# Designing a minibinder against a Marinobacter DUF306 protein

The target is a DUF306 domain-containing protein from Marinobacter. The site considered here spans several strands and their neighboring loops, with a mix of aromatic, polar and charged side chains.

Target sequence: MSLAKNVMAMLLITGSLWGCSLNAEKEGGEPGSLAGSQWLVEEIDGEPVLEGSEVTIGFTDEGRVFGSSSCNRYNGGWHVQGKELVFSQMAATRMACPETLMQQENRFLKLLGDVHGYQFAADGRLVLETGQGVTILASPAAEQE

The starting design is a 63-residue minibinder that cannot be placed on the target with confidence.

Starting sequence: VSPAIEREFRAMIRQSLPNPDERQREDYVEMYLNMTGQPPSPENIEAAREKVERVYAEELAAA

In silico complex, binder last:
Amino acid sequence: MSLAKNVMAMLLITGSLWGCSLNAEKEGGEPGSLAGSQWLVEEIDGEPVLEGSEVTIGFTDEGRVFGSSSCNRYNGGWHVQGKELVFSQMAATRMACPETLMQQENRFLKLLGDVHGYQFAADGRLVLETGQGVTILASPAAEQE
Amino acid sequence: VSPAIEREFRAMIRQSLPNPDERQREDYVEMYLNMTGQPPSPENIEAAREKVERVYAEELAAA
């Protein structure tokens, strides 16, 4: 009868449990989540990828990154150090294509060279962080519906 | 060369089927050397050319 309607219990429980979950199993997901993954880019600096084009990012277990940049394919090295993501030795093919696709491609490749961090959104999308708050947003490629 | 790198290299060559121009062929040699960490010595360049031509013939036949 004196079970006050849960208000006091909620406050106490949340405070205690926060401390426990902080030290445990977080490390297992972050570094390994990129290795072997494939992503479809949805937005570049907040703008949707052009319809009819495809921009992708694949990460291998061996530290290679690759994909489509719209008209061309690119590859390079990747590694993670803590929360920093670094791309290195980037190269791309040099096919010419329509100007709007070339502009998107050039912007994408330039931004990839400026990536220094990443995070996963709650919905499973990948956010690549570049200088000055510019981001690239991507969804899992194999699960796209 | 790992399966993922081989697969990506083949995807690159498929972009230019059926007729890569000379610039694209040069790009593929450079990209192969870059992807495999090989310096551009005359020996490595010649081996990369052979690889490019072999993959091109295989991908064209499969197309």

All structures and outcomes here are computed predictions, and none has been tested experimentally. Each design mutates the binder of the running best, initially the starting sequence, and is compared with it.

## Design 1: Ile5→Arg

Problem: Binder Ile5, in helix 1, has no reliable contacts to go by. What happens when this hydrophobic residue becomes a long, positively charged arginine?

Solution: Predicted affinity is lower, and the mutation is dropped. The binder's placement remains uncertain, so contacts cannot explain the result.

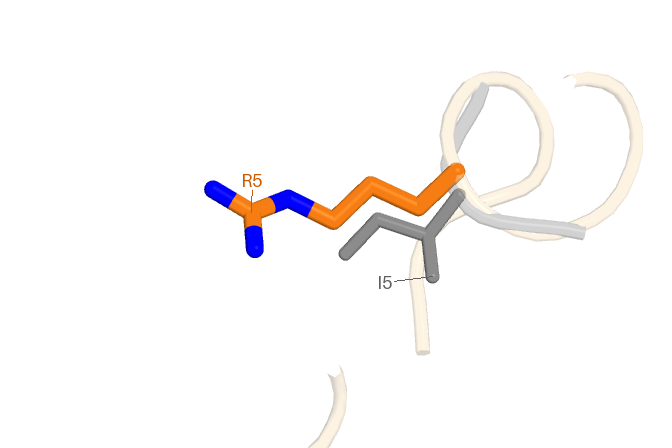
Overlay of Ile5→Arg, with the old side chain gray and the new one orange; target residues, blue in close-ups, are too distant to appear here. In every panel, a dashed line is a polar contact in that particular model; some don't hold up in repeat predictions, and the text doesn't count them.

## Design 2: Glu8→Ile

Problem: Binder Glu8, also in helix 1, has no established partner. How does a branched, nonpolar isoleucine compare with this acid?

Solution: The mutation is computed to be unfavorable and is not kept. No dependable binding arrangement emerges to show why.

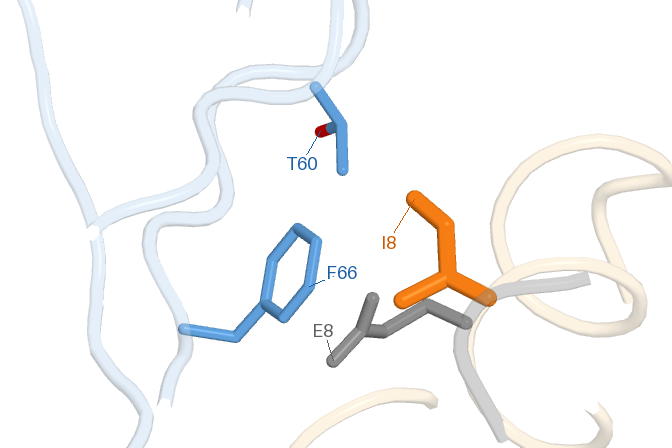
Overlay of Glu8→Ile with target Thr60 and Phe66.

## Design 3: Gln15→Tyr

Problem: Farther along helix 1, the contacts of binder Gln15 are likewise undefined. What follows from exchanging its amide for an aromatic ring?

Solution: Predicted binding is weaker, so glutamine stays. With neither version reliably positioned, the cause is unclear.

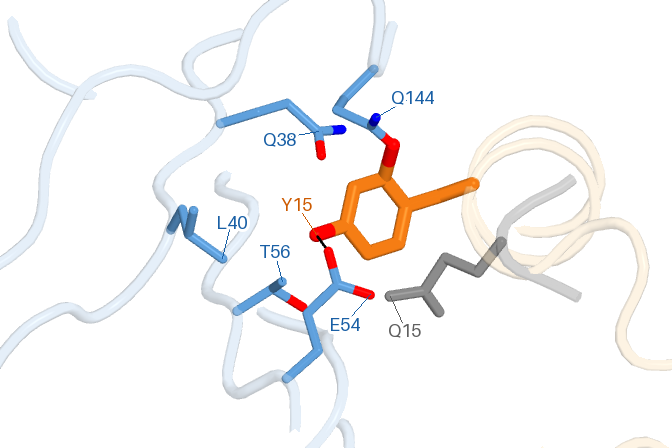
Overlay of Gln15→Tyr with target Gln38, Leu40, Glu54, Thr56 and Gln144.

## Design 4: Asn34→Trp

Problem: Binder Asn34 sits in helix 2, with no assignable target contacts. How does a bulky tryptophan fare in its place?

Solution: This design has lower predicted affinity, and the starting sequence remains the running best. The complex is again too uncertain to interpret.

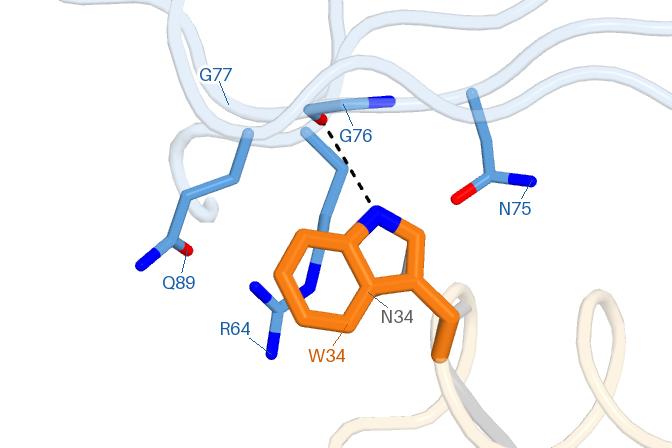
Overlay of Asn34→Trp with target Arg64, Asn75, Gly76, Gly77 and Gln89.

## Design 5: Asp27→Asn

Problem: Binder Asp27, in helix 2, also lacks a defined partner. What is the effect of removing its charge while nearly preserving its shape?

Solution: Predicted affinity is higher, and this design becomes the running best. The binder now takes a definite position, with Asn27 hydrogen-bonded to the backbone of target Arg94. A plausible reason is that an amide can donate a hydrogen bond to a backbone carbonyl, which a charged aspartate cannot.

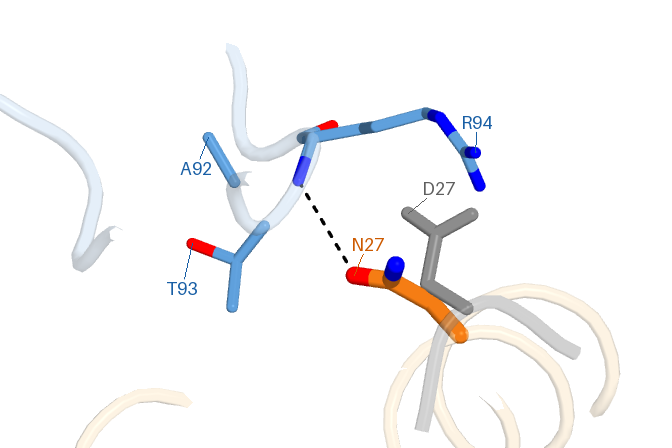
Asp27→Asn with target Ala92, Thr93 and Arg94.

## Design 6: Glu8→Asp

Problem: In the running best, binder Glu8 rests against target Phe66 and Arg73 and forms a salt bridge with that arginine. What happens when the acid is shortened by one carbon?

Solution: Predicted binding is much weaker, and Glu8 is retained. The binder loses its well-defined placement. Since the charge is unchanged, the likely cause is insufficient reach to maintain both the packing and the salt bridge.

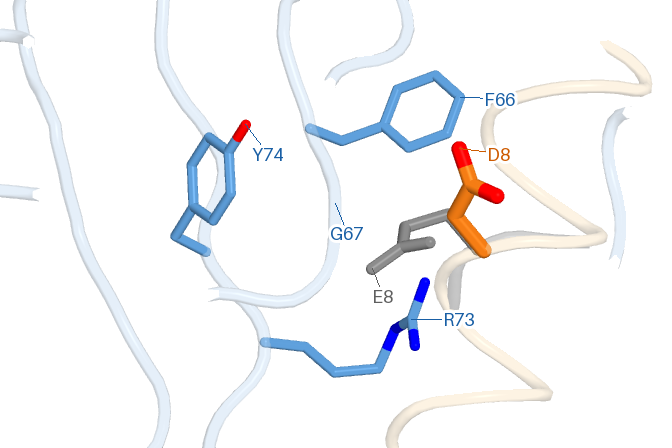
Overlay of Glu8→Asp with target Phe66, Gly67, Arg73 and Tyr74.

## Design 7: Asn34→Thr

Problem: Binder Asn34 now hydrogen-bonds to target Asn75 and the backbone of target Gln89, while its own backbone bonds to target Arg64. How does threonine's hydroxyl compare with the amide?

Solution: The exchange is computed to be unfavorable, so Asn34 stays. Thr34 keeps the bonds to Arg64 and Asn75 but loses the one to Gln89. Its shorter side chain probably cannot bridge Asn75 and the Gln89 loop.

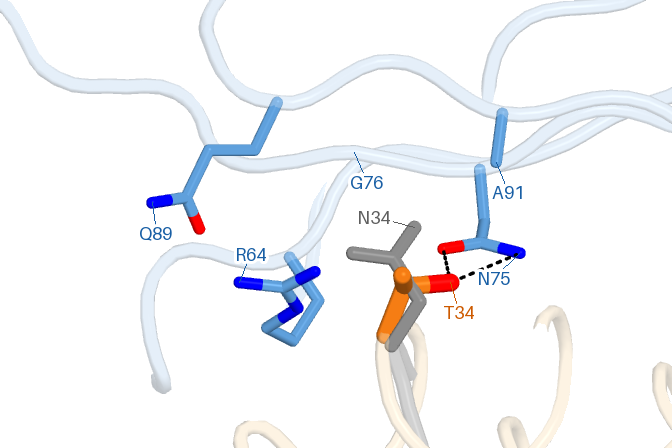
Asn34→Thr with target Arg64, Asn75, Gly76, Gln89 and Ala91.

## Design 8: Tyr28→Leu

Problem: Binder Tyr28, in helix 2, lies against target Thr93. What does replacing it with a smaller, aliphatic leucine do?

Solution: Predicted affinity is about the same, and the running best keeps Tyr28. Leu28 makes no consistent target contact. Elsewhere, binder Gln15 gains a hydrogen bond to Thr93, while binder Arg23 comes near the likewise positive target Arg94. The new bond may offset the lost packing and any repulsion.

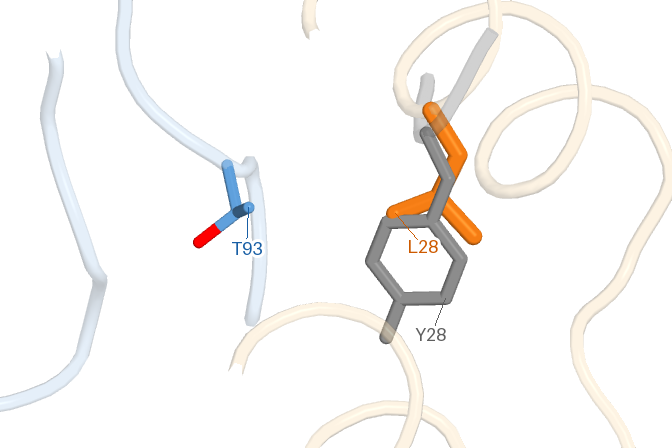
Tyr28→Leu with target Thr93.

## Design 9: Glu8→Arg

Problem: Binder Glu8 touches target Phe66 and pairs with target Arg73. What if the side chain stays long but its charge is reversed?

Solution: Predicted affinity is far lower, and the mutation is discarded. The binder can no longer be placed reliably, plausibly because attraction to Arg73 turns into repulsion.

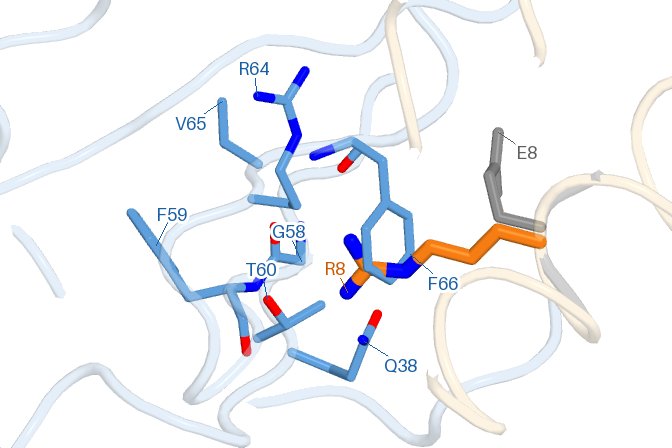
Overlay of Glu8→Arg with target Gln38, Gly58, Phe59, Thr60, Arg64, Val65 and Phe66.

## Design 10: Glu8→Val

Problem: Besides its salt bridge, binder Glu8 packs against target Phe66 and Arg73. How does a compact, hydrophobic valine fare there?

Solution: Valine is computed to be strongly unfavorable and is not carried forward. The binding arrangement becomes uncertain, probably because valine supplies neither glutamate's reach nor its charge.

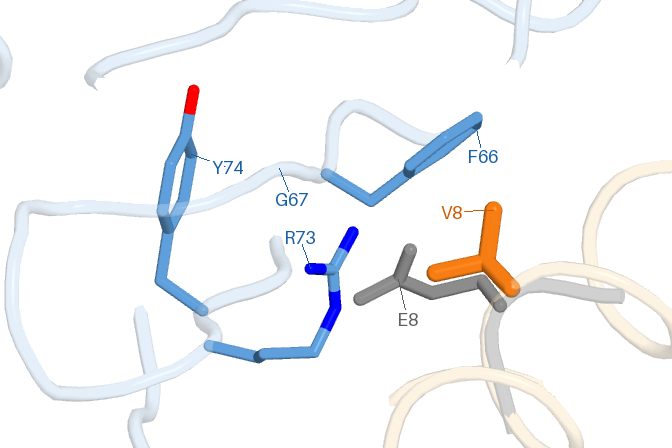
Overlay of Glu8→Val with target Phe66, Gly67, Arg73 and Tyr74.

## Design 11: Glu8→Gln

Problem: Binder Glu8 extends to target Phe66 and Arg73. What happens with glutamine, which is equally long but neutral?

Solution: Predicted binding is far weaker, so Glu8 stays. No trustworthy placement remains, and the missing salt bridge is the likely cause. Together, the mutations at this position suggest that it needs both length and negative charge.

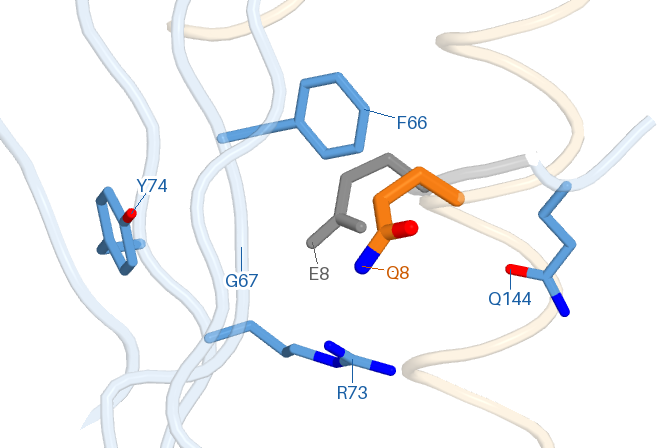
Glu8→Gln with target Phe66, Gly67, Arg73, Tyr74 and Gln144.

## Design 12: Met12→Phe

Problem: Binder Met12, in helix 1, nestles against target Arg73 and Thr93. How does an aromatic hydrophobic residue compare with this flexible one?

Solution: Phenylalanine gives much lower predicted affinity and is dropped. Its contacts cannot be assigned with confidence. The rigid ring may not fit a space that methionine can bend into.

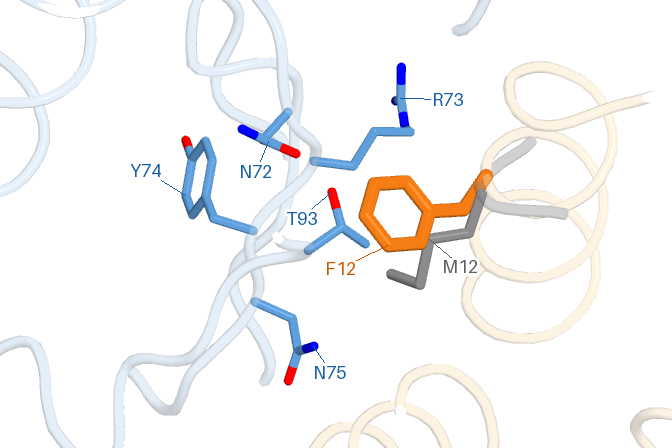
Overlay of Met12→Phe with target Asn72, Arg73, Tyr74, Asn75 and Thr93.

## Design 13: Met31→Asp

Problem: Binder Met31, in helix 2, packs against target Tyr74, Ala91 and Ala92. What follows from putting a short acid here?

Solution: The mutation is computed to be highly unfavorable, and Met31 remains. The binder loses its defined position. Aspartate probably gives up hydrophobic packing and brings a charge into nonpolar surroundings, where shedding water is costly.

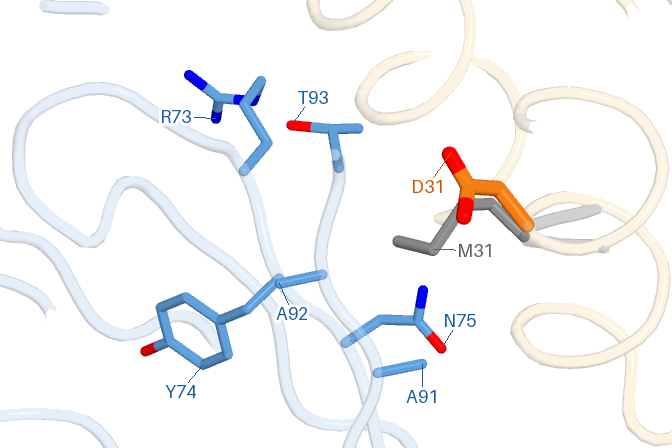
Overlay of Met31→Asp with target Arg73, Tyr74, Asn75, Ala91, Ala92 and Thr93.

## Design 14: Asn27→Trp

Problem: Binder Asn27 hydrogen-bonds to the backbone of target Arg94. How does tryptophan, with a broad ring and its own hydrogen-bond donor, compare?

Solution: Predicted binding is much weaker, and Asn27 is kept. The complex becomes poorly defined. The indole is probably too bulky to present its donor to the backbone as the small amide does.

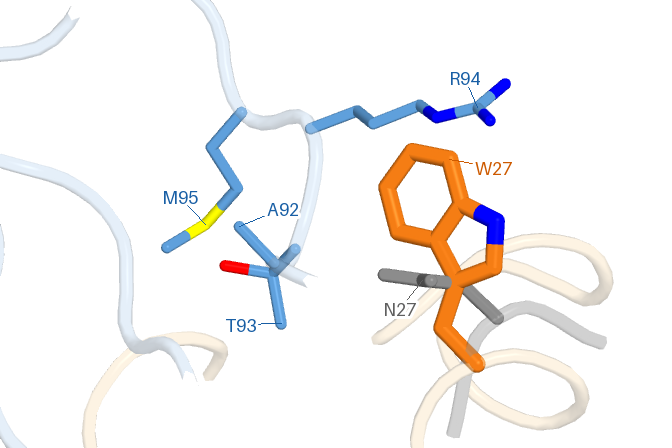
Asn27→Trp with target Ala92, Thr93, Arg94 and Met95.

## Design 15: Met35→Leu

Problem: Binder Met35, in helix 2, leans on target Asn75. What changes with leucine, similar in size but branched?

Solution: Predicted affinity is much higher, making this design the running best. Leu35 packs against target Phe66 as well as Asn75, and its backbone hydrogen-bonds to Asn75. The backbone of binder Met31 also gains a bond to Asn75, and binder Asn34 gains one to that residue's backbone. The branched side chain may seat helix 2 more snugly against the strands, helping its neighbors too.

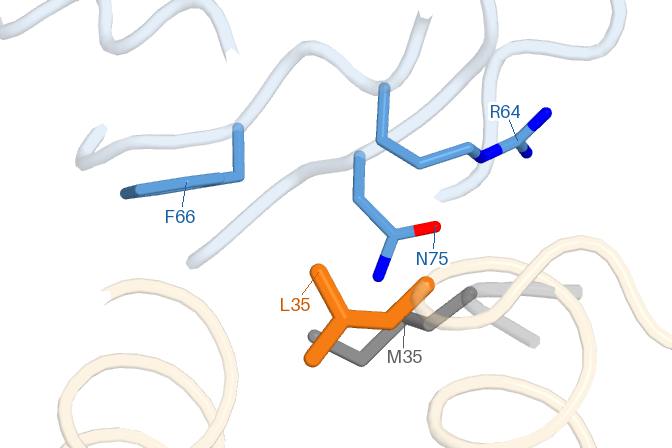
Met35→Leu with target Arg64, Phe66 and Asn75.

## Design 16: Ala11→Ile

Problem: Binder Ala11, in helix 1, touches target Arg73. What does a larger nonpolar side chain do here?

Solution: Predicted binding is essentially unchanged, so Ala11 stays. Ile11 also contacts Arg73, but binder Glu8 loses its packing against that arginine. The added bulk may simply trade one contact for another.

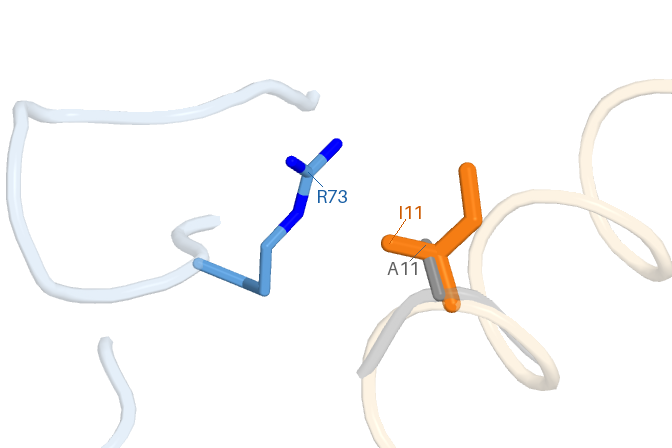
Ala11→Ile with target Arg73.

## The resulting binder

The overall best is design 15, which carries Asp27→Asn and Met35→Leu. Its predicted affinity is far higher than that of the starting design, and its interface is modelled with confidence.

Final sequence: VSPAIEREFRAMIRQSLPNPDERQRENYVEMYLNLTGQPPSPENIEAAREKVERVYAEELAAA

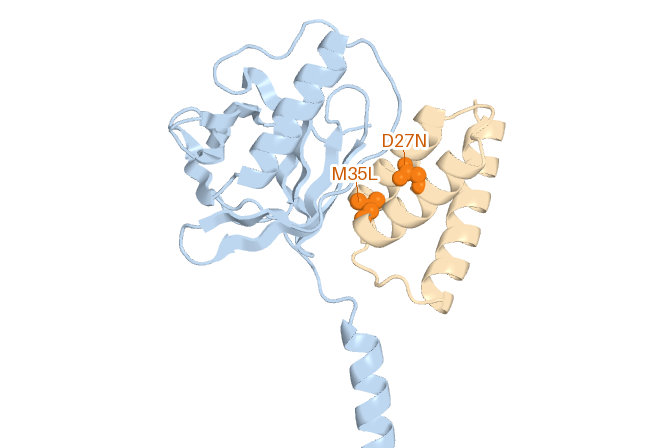
The whole final complex, with the target pale blue, the binder pale orange and the mutated side chains, Asn27 and Leu35, as orange spheres.

## What this target wants from a binder

On binder helix 1, the predictions favor glutamate at position 8, which reaches target Phe66 and forms a salt bridge with target Arg73. They also prefer flexible methionine to phenylalanine at position 12, against target Thr93. Around these, binder Ala4 touches target Phe66, Ile5 touches target Thr60, and Ala11 and Gln15 touch target Arg73. Gln15 also hydrogen-bonds to the backbone of target Cys71.

On helix 2, they favor nonpolar Met31 against target Tyr74 and the Ala91 to Thr93 loop, and branched Leu35 against target Phe66 and Asn75. Between them, binder Asn34 hydrogen-bonds to target Arg64, Asn75 and Gln89. A small, neutral amide is preferred at position 27, although its bond to target Arg94 is not among the final design's contacts, leaving its role there less certain.

The predictions argue against shortening, neutralizing or reversing the charge of Glu8. They also disfavor large rings at binder positions 12 and 27, an acid at 31 and a shorter polar residue at 34. Positions 11 and 28 tolerate the aliphatic replacements tried, without a clear gain in predicted affinity.